Designing an antibody Fv against a bacterial DUF5615 domain-containing protein

Target sequence: MKFKIDENLPIEVAKLLQQVGYDAATVYEQNLAGTADQNIAVVCQTEERIVVTLDMDFADIRAYPPAEYPGIIVMRLKRQDKLHVMNIVNRWIKALPESTVAGQLWIVDERQIRIRGAT

Starting Fv, with VH and VL each numbered sequentially: VH: QVQLVQSGAEVKKPGSSVKVSCKASGGSDSIYVFSWVRQAPGQGLEWMGWILNPGSSKNYAQKFQGRVIITADESSNTAYMELNSLKSEDTAVYYCAKSMFITTGGRITVLRFVFDIWGQGTMVTVSS VL: DIVLTQTPLSLPVSLGDQASISCRSSQSLVRGYGNNYLHWYLQKPGQSPKLLIYKVSDRFSGVPDRFSGSGSGTDFTLKISRVEAEDLGVYFCSQSLRANRYTFGAGTKLELK

Computed backbone of the complex, before any changes:
């Protein structure tokens, strides 16, 4: 699995994924910070990377149909400070080995992972 | 309406290099996915690699890994393909092409590697 | 790599004939929830390829409705209901299942008898 970490997340998210053996990159590494969301979507589709973001716009399945993506992970958190974000990231990383993320939308909050597939 | 305009035909000796340019003009997109595809005389089509512009991410077909260098210049919206250590079997027409975008609900979805616009092609002849 | 096998390699026709071109993939072209990554291009003599049909059956803008695509998984067909002179040339199927493994069929030459 390959990941792209959106600019609204700590760069440490990519490092954590790399430490457990996944290919992860940030938008900062490509000088794409501040680019439009649609450009990030094009990048992720082209590179075949799972989108990881805080931006709930990616949860709109009409705008970002999950079937056209290697996976979309949107974190809907009550708090967005680095320590809290990293705790939540650690939780869903543990679910990855037993999961098929391709073609799915994961909506992650403090309590659970909600999975949307086709429909 | 976007157009892809390539550099002119070239004649090269074996062992040399060629660099072909592909300029996108007349389009309104803020990002492009360029691919390079070649066609030897009387032969089929062979994908060589892609590049994102901006973002500079790229990927090469395994056959060309180590011989091809694909680059882009964001300011001029131009992609480049350089092929090194040329052999006579590299004689071909070299095309650039861009990936098609679909707008759904006011958002862009890229059709991965569906090529809706092609350049005119650049003939590269490798002979001694 | 995914091999695309086109049949026939040459298809002689008369104007007004129905034409049918087959593309067979060495592996399934379904990814995600049922999407097929099989596309068709036409290359006329001395021209660049032009997109005809993408995702098996979707006609590109400006492509006449006499062109239709069908199939799923590994077996795909392009049909032309009434061949016109402008339809002559070489037809390629292509697949885009994986980002670094795009392949084309060898082509089918549609030509006059």
């Amino acid at each position: 699995m390959k990941f792209k970490i959106d600019e609204n997340l700590p760069i440490e998210v990519a490092k954590l994924l790399q430490q457990v053996g996944y290919d992860a990159a940030t938008v900062y590494e490509q000088n794409l910070a501040g680019t439009a969301d649609q450009n990030i979507a094009v990048v992720c589709q082209t590179e075949e990377r799972i989108v990881v973001t805080l931006d709930m716009d990616f949860a709109d399945i009409r705008a970002y149909p999950p079937a056209e993506y290697p996976g979309i992970i949107v974190m809907r958190l009550k708090r967005q400070d680095k320590l809290h974000v990293m705790n939540i990231v650690n939780r869903w990383i543990k679910a990855l080995p037993e999961s098929t993320v391709a073609g799915q939308l994961w909506i992650v909050d403090e309590r659970q992972i909600r999975i949307r597939g086709a429909t | 309406q976007v157009q892809l305009v390539q550099s002119g035909a070239e004649v090269k000796k074996p062992g040399s290099s060629v660099k072909v340019s592909c300029k996108a003009s007349g389009g309104s997109d803020s990002i492009y996915v360029f691919s390079w595809v070649r066609q030897a005389p009387g032969q089929g089509l062979e994908w060589m690699g892609w590049i994102l512009n901006p973002g500079s991410s790229k990927n090469y077909a395994q056959k060309f890994q180590g011989r091809v260098i694909i680059t882009a210049d964001e300011s001029s919206n131009t992609a480049y393909m350089e092929l090194n250590s040329l052999k006579s079997e590299d004689t071909a027409v070299y095309y650039c092409a861009k990936s098609m975008f679909i707008t759904t609900g006011g958002r862009i979805t890229v059709l991965r590697f569906v090529f809706d616009i092609w350049g005119q092609g650049t003939m590269v002849t490798v002979s001694s | 790599d995914i091999v695309l096998t086109q049949t026939p390699l040459s298809l002689p026709v008369s104007l007004g004939d129905q034409a049918s071109i087959s593309c067979r993939s060495s592996q399934s072209l379904v990814r995600g929830y049922g999407n097929n990554y099989l596309h068709w291009y036409l290359q006329k003599p001395g021209q660049s390829p032009k997109l005809l049909i993408y995702k098996v059956s979707d006609r590109f803008s400006g492509v006449p409705d006499r062109f239709s695509g069908s199939g799923s998984g590994t077996d795909f067909t392009l049909k032309i209901s009434r061949v016109e002179a402008e339809d002559l040339g070489v037809y390629f199927c292509s697949q885009s299942l994986r980002a670094n493994r795009y392949t084309f069929g060898a082509g089918t030459k549609l030509e006059l008898k």

All structures and outcomes here came from computational predictions, and none from experiment.

The first design combined VH T109P and VL A99S. VH Thr109 had packed on the target's Glu68, and VL Ala99 had met its Glu48 through packing and a backbone hydrogen bond. In comparison to the starting Fv, this binder showed a predicted gain in affinity and became the current lead. The pose shifted, with VL Ser99 hydrogen bonding to the backbone of target Thr46. VH Pro109 only grazed target Val42, but may have shaped CDR-H3, which gained backbone bonds to target Arg62 and Ala63. Either edit could have been responsible.

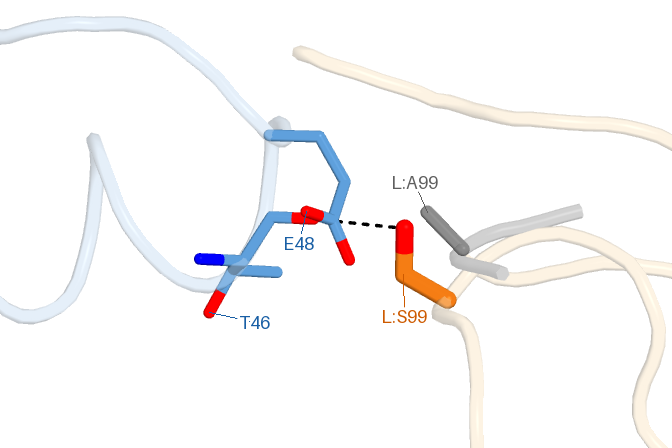
VL A99S beside target Thr46 and Glu48, with the old side chain gray, the new one orange and target residues blue, as in every close-up. Each close-up shows one of several predicted models, with close polar atoms joined by dashes; the discussion ignores those that don't recur across predictions.

Next came VH V33H and W50H with VL G32R and Y37R. VH Val33 had grazed target Thr46, and VH Trp50 had packed on Thr46 and Glu47. VL Gly32 had brushed target Ala67 and Glu68, and VL Tyr37 had hydrogen bonded to Glu68. The predicted effect on binding was strongly negative. No reliable pose emerged, so the cause could not be located.

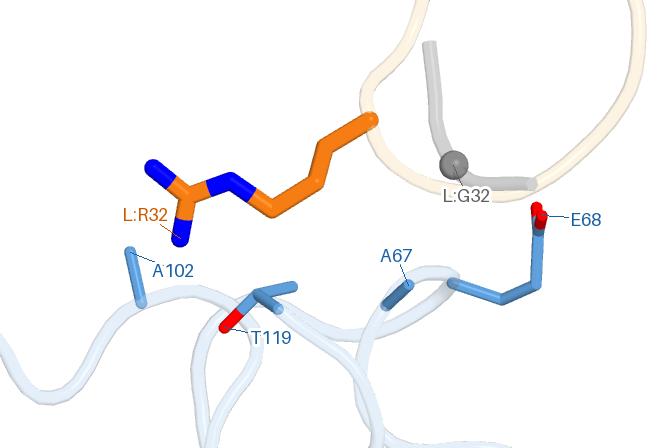
VL G32R laid onto the earlier pose, near target Ala67, Glu68, Ala102 and Thr119.

VH G106R and VL G32Y replaced two glycines, the first lightly touching target Arg62, Ala63 and Pro65, the second Ala67 and Glu68. The pair was a predicted gain for binding, and both edits joined the current lead. In a shifted pose, VH Arg106 formed a salt bridge with target Asp60, despite the like charge of nearby Arg62. VL Tyr32 spread over target Ala67 through Pro70, Ala102 and Gly103, while VH Thr104 gained hydrogen bonds to the target backbone. Both larger side chains probably reached surface that glycine had left uncovered.

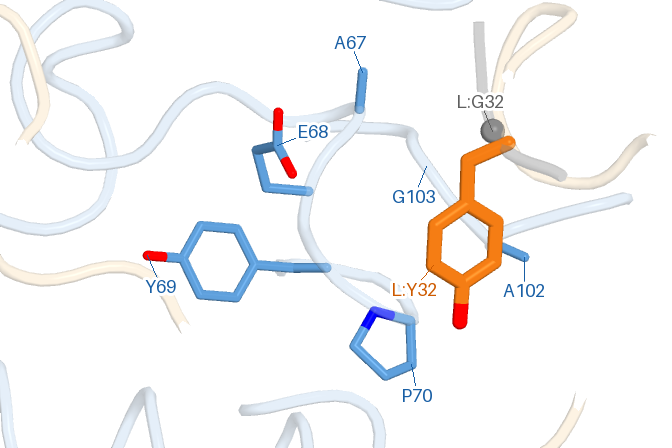
VL G32Y, with the old binder laid onto the new pose, among target Ala67 through Pro70, Ala102 and Gly103.

VH T104I changed a threonine that hydrogen bonded to the backbone of target Arg62 and Ala63 and packed on Ala63 and Pro65. Against the current lead, this binder showed a large loss of computed affinity. VH Ile104 merely brushed Pro65, and the neighboring salt bridge to target Asp60 disappeared. Isoleucine is branched like threonine but lacks its hydroxyl, which suggests that this group anchored the loop.

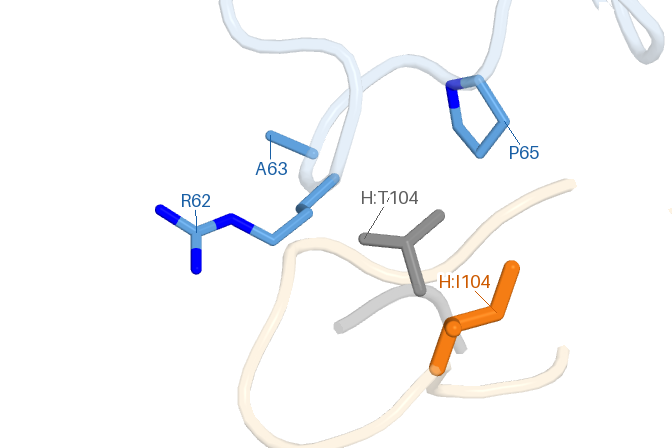
VH T104I near target Arg62, Ala63 and Pro65.

Another design carried VH P109E, L111F and F113S with VL L97Y. VH Pro109 had packed on target Gln38, VH Leu111 had packed and made a backbone bond at Gln45, and VH Phe113 had covered Gln45 and Thr46. VL Leu97 had grazed target Glu48. The modelled effect on binding was negative. The pose moved, VH Phe111 and Ser113 kept no steady contact, the other new residues barely reached the target, and VH Thr104 lost its hydrogen bonds. CDR-H3 had apparently lost its fit.

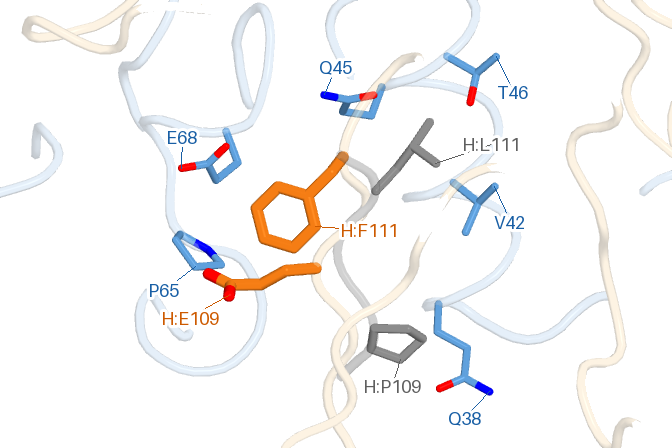
VH P109E and L111F near target Gln38, Gln45, Thr46 and Glu68.

VH L52M and VL Y32Q altered a leucine resting on target Val43 and the tyrosine covering the patch around target Pro70. Together they were a large predicted loss for binding. The model found no dependable pose. Removing the broad aromatic ring was a plausible cause, though the methionine could also have contributed.

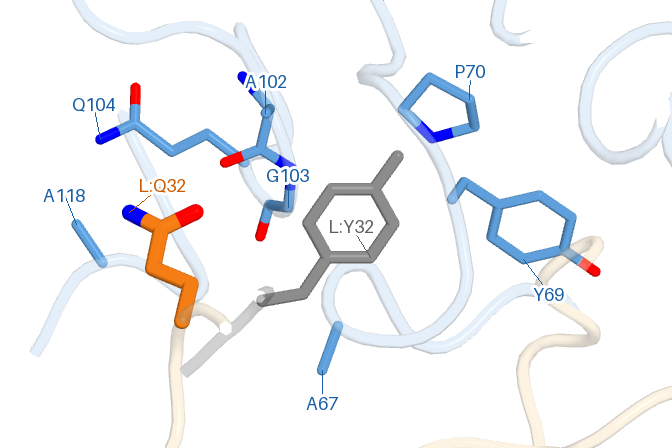
VL Y32Q laid onto the earlier pose, near target Tyr69, Pro70, Ala102 and Gly103.

VH R106K exchanged the arginine that paired with target Asp60 and packed on Arg62 and Ala63. Relative to the current lead, this binder showed essentially no change in predicted affinity, and the arginine stayed. Lysine preserved the salt bridge and the backbone bond to target Arg62, so either long, positive side chain seemed to serve.

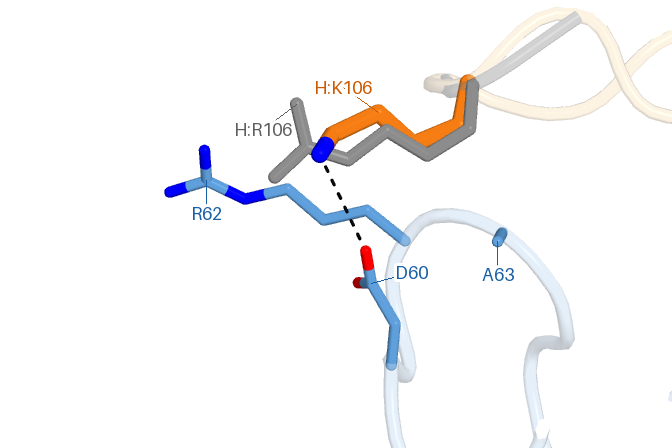
VH R106K beside target Asp60, Arg62 and Ala63.

VH P109A and VL R98L removed the proline on target Gln38 and an arginine salt-bridged to target Glu48. Their computed effect on binding was negative. Both replacements made only glancing contact, and VH Thr104 again lost its hydrogen bonds. A looser loop, the missing charge pair, or both could explain this.

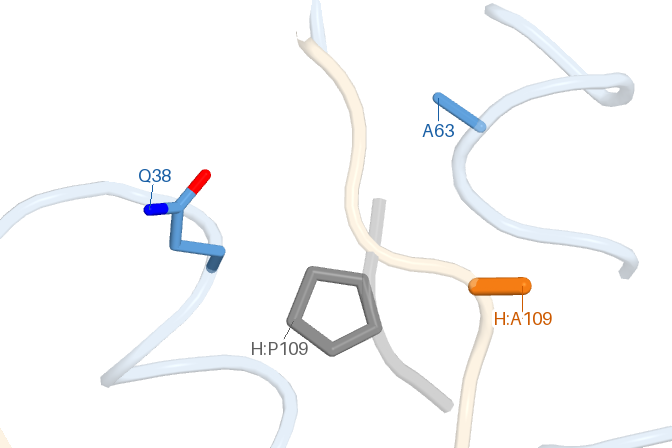
VH P109A near target Gln38 and Ala63.

VL Y33N replaced a tyrosine that packed on target Ala67 and hydrogen bonded to the backbone of Gly103, Gln104, Gly117 and Ala118. The edit was a predicted gain for binding and entered the current lead. VL Asn33 had no steady contact in this model, and VH Leu111 gained packing on target Thr46. The contacts did not explain why giving up so much helped.

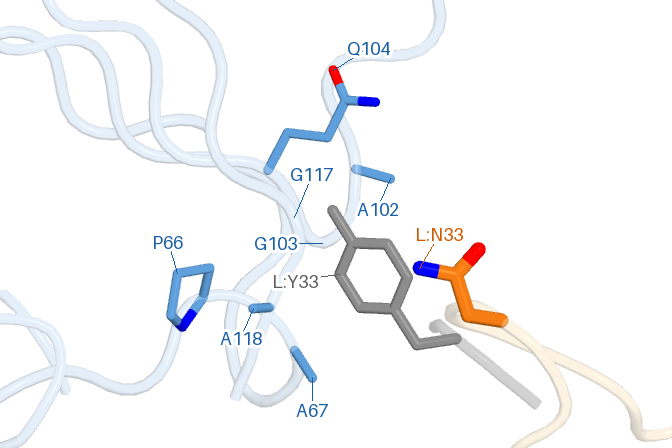
VL Y33N near target Ala67, Gly103, Gln104, Gly117 and Ala118.

VH P109G came with the reversion VL S99A. The proline had rested on target Gln38, and the serine had hydrogen bonded to target Glu48 and the Thr46 backbone. Compared with the current lead, this binder lost predicted affinity. VL Ala99 retained only its packing and backbone bond at Glu48, and VH Gly109 grazed target Gln45. VH Thr104 lost its bonds, as in every design that replaced VH Pro109, hinting that the rigid proline held the loop in place, although it was never changed alone.

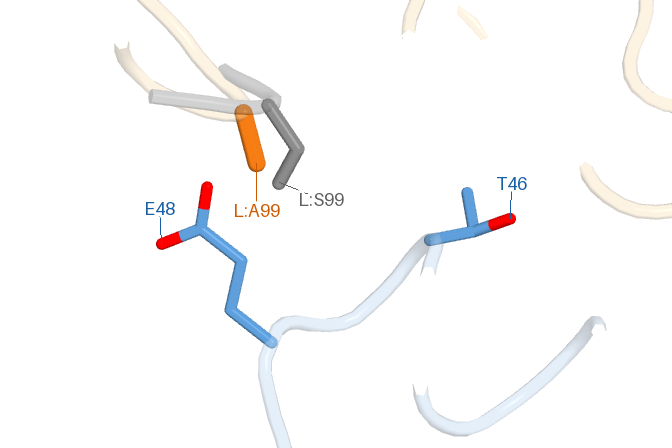
VL S99A beside target Thr46 and Glu48.

The next design made VH D29F, S30D, P54I and F101L. VH Asp29 and Pro54 had no steady contact, VH Ser30 hydrogen bonded to target Asn39, and VH Phe101 packed on target Val42. The predicted effect on binding was positive, and all four passed into the current lead. VH Ile54 now packed on target Leu32 and Val43, and VH Ser56 gained a backbone bond to target Gln30. VH Asp30 and Leu101 kept their predecessors' contacts, while VH Phe29 made none. The added hydrophobic packing was a likely contributor, though not tested separately.

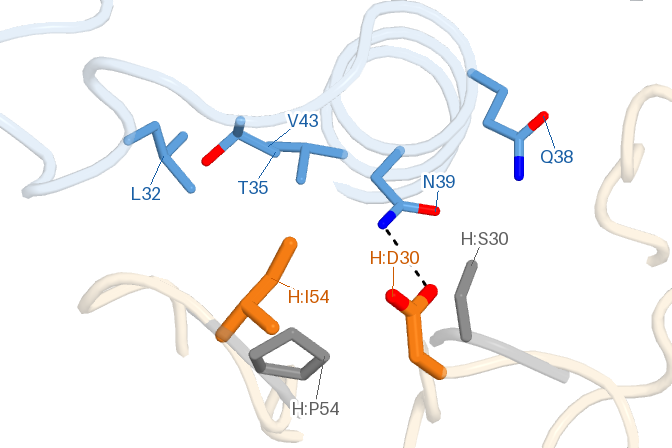
VH P54I and S30D near target Leu32, Asn39 and Val43.

VH T104R, R107Y and L111M were combined with VL Y32E. VH Thr104 had held the target backbone at Arg62 and Ala63, VH Arg107 had grazed target Gln38, and VH Leu111 had packed on target Gln45 and Thr46. VL Tyr32 had covered the patch around target Pro70. The set was a modelled loss for binding. VH Met111 preserved the leucine's contacts, but VH Tyr107 made none and VL Glu32 packed only on target Ala102. VH Arg104 found a salt bridge with target Glu68, which apparently did not repay the lost backbone bonds, Asp60 pairing and aromatic packing.

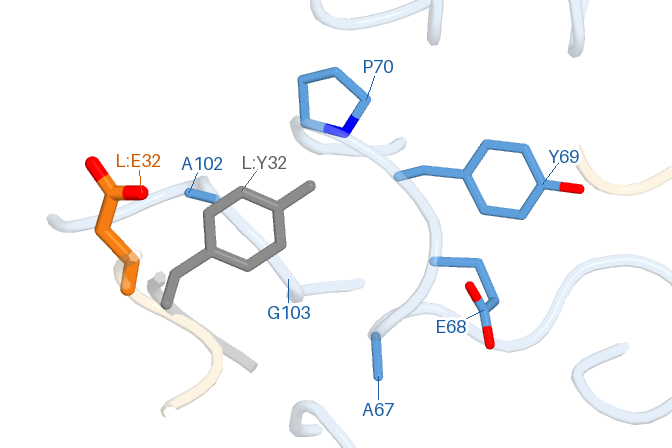
VL Y32E near target Tyr69, Pro70, Ala102 and Gly103.

VH I108V and V110I changed an isoleucine on target Gln38, Ala63 and Tyr64 and a valine on target Glu68. This binder showed about the same predicted affinity as the current lead, which was retained. VH Val108 kept the same partners and VH Ile110 added target Tyr69, suggesting that these sites tolerated small differences in size.

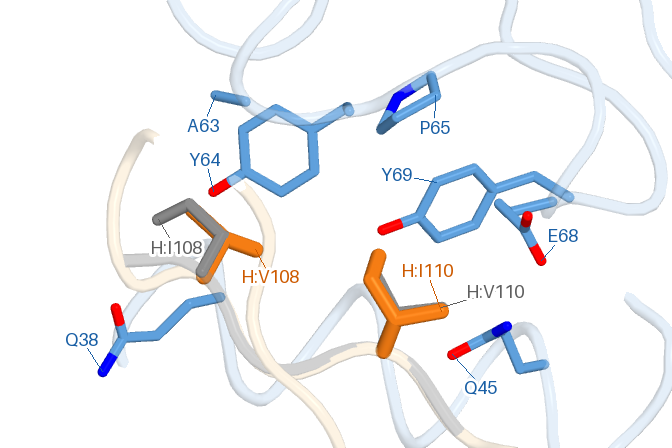
VH I108V and V110I near target Gln38, Ala63, Tyr64, Glu68 and Tyr69.

VH L52Y and L111Q were tried with VL Y32I and S99K. VH Leu52 had packed on target Val43 and Thr46, and VH Leu111 on Gln45 and Thr46. VL Tyr32 had lain against target Tyr69 and Pro70, and VL Ser99 had bonded to Thr46 and Glu48. The computed effect on binding was strongly negative. No trustworthy pose resulted, and disturbing four contact sites at once may simply have been too much.

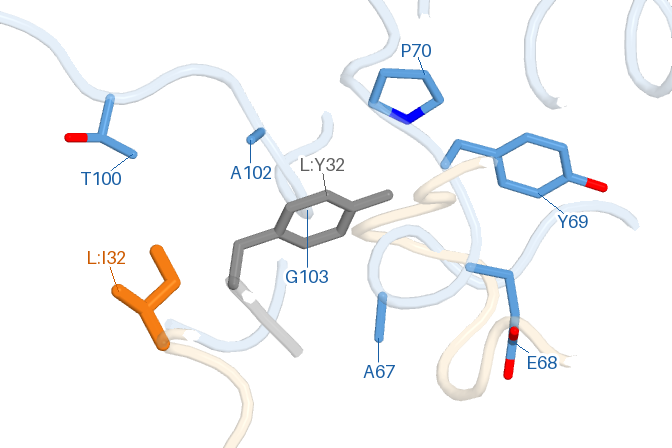
VL Y32I laid onto the earlier pose, near target Tyr69, Pro70, Ala102 and Gly103.

VH G55K and S56I altered a glycine brushing target Gln30, Asn31 and Leu32 and a serine sharing a backbone bond with Gln30. The pair was a large predicted loss for binding. VH Ile56 packed on Gln30 and Asn31 without that bond, VH Lys55 made no steady contact, and VH Ile54 left target Val43. Larger side chains may have distorted this part of CDR-H2.

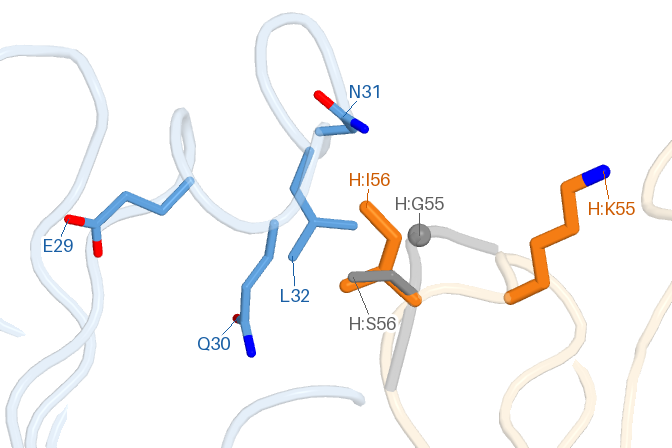
VH S56I and G55K near target Glu29, Gln30, Asn31 and Leu32.

VH T104P and L111D replaced the threonine bonded to target Arg62 and Ala63 and the leucine on target Gln45 and Thr46. Against the current lead, this binder showed a large drop in predicted affinity. Neither new residue held a steady contact, and hydrogen bonds to target Gln30 and Asn39 also went. Proline offers no hydrogen bond donor, and aspartate was probably a poor substitute at a packing site.

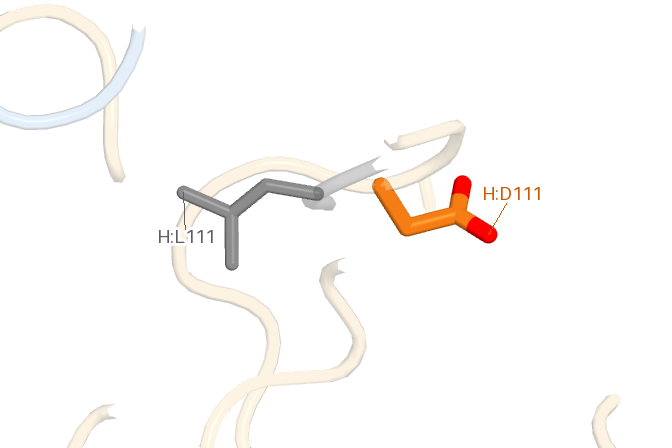
VH L111D, with the old binder laid onto the new pose and no target residue close enough to draw.

The best design carried VH D29F, S30D, P54I, F101L, G106R and T109P with VL G32Y, Y33N and A99S. It was predicted to bind far better than the starting Fv, with a confidently modelled interface in which VL Asn33 hydrogen bonded to the backbone of target Ala67.

Its sequence: VH: QVQLVQSGAEVKKPGSSVKVSCKASGGSFDIYVFSWVRQAPGQGLEWMGWILNIGSSKNYAQKFQGRVIITADESSNTAYMELNSLKSEDTAVYYCAKSMLITTGRRIPVLRFVFDIWGQGTMVTVSS VL: DIVLTQTPLSLPVSLGDQASISCRSSQSLVRYNGNNYLHWYLQKPGQSPKLLIYKVSDRFSGVPDRFSGSGSGTDFTLKISRVEAEDLGVYFCSQSLRSNRYTFGAGTKLELK

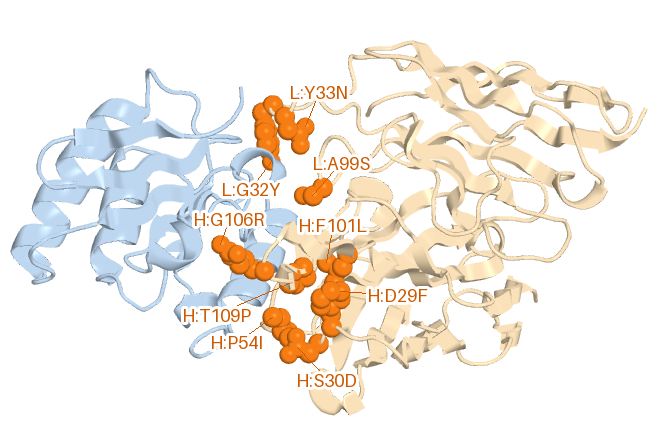
The whole final complex, with the target pale blue, the binder pale orange and side chains that differ from the start as orange spheres.

For this target, the predictions favor nonpolar side chains against Leu32, Val42, Val43, Gln45 and Thr46, supplied by VH Ile31, Trp50, Leu52, Ile54, Leu101, Leu111 and Phe113. They favor the hydroxyl of VH Thr104 against the target backbone at Arg62 and Ala63, arginine or lysine at VH 106 for target Asp60, and valine or isoleucine at VH 108 and 110. Asparagine is preferred to tyrosine at VL 33. On the evidence of combined edits, they also favor proline at VH 109, tyrosine at VL 32 over target Pro70, and serine at VL 99 beside target Thr46 and Glu48.

The predictions argue most directly against removing the VH Thr104 hydroxyl. Less certainly, they discourage replacing VH Pro109 or VL Tyr32, enlarging VH Gly55 and Ser56, or putting a polar or charged side chain at VH 111.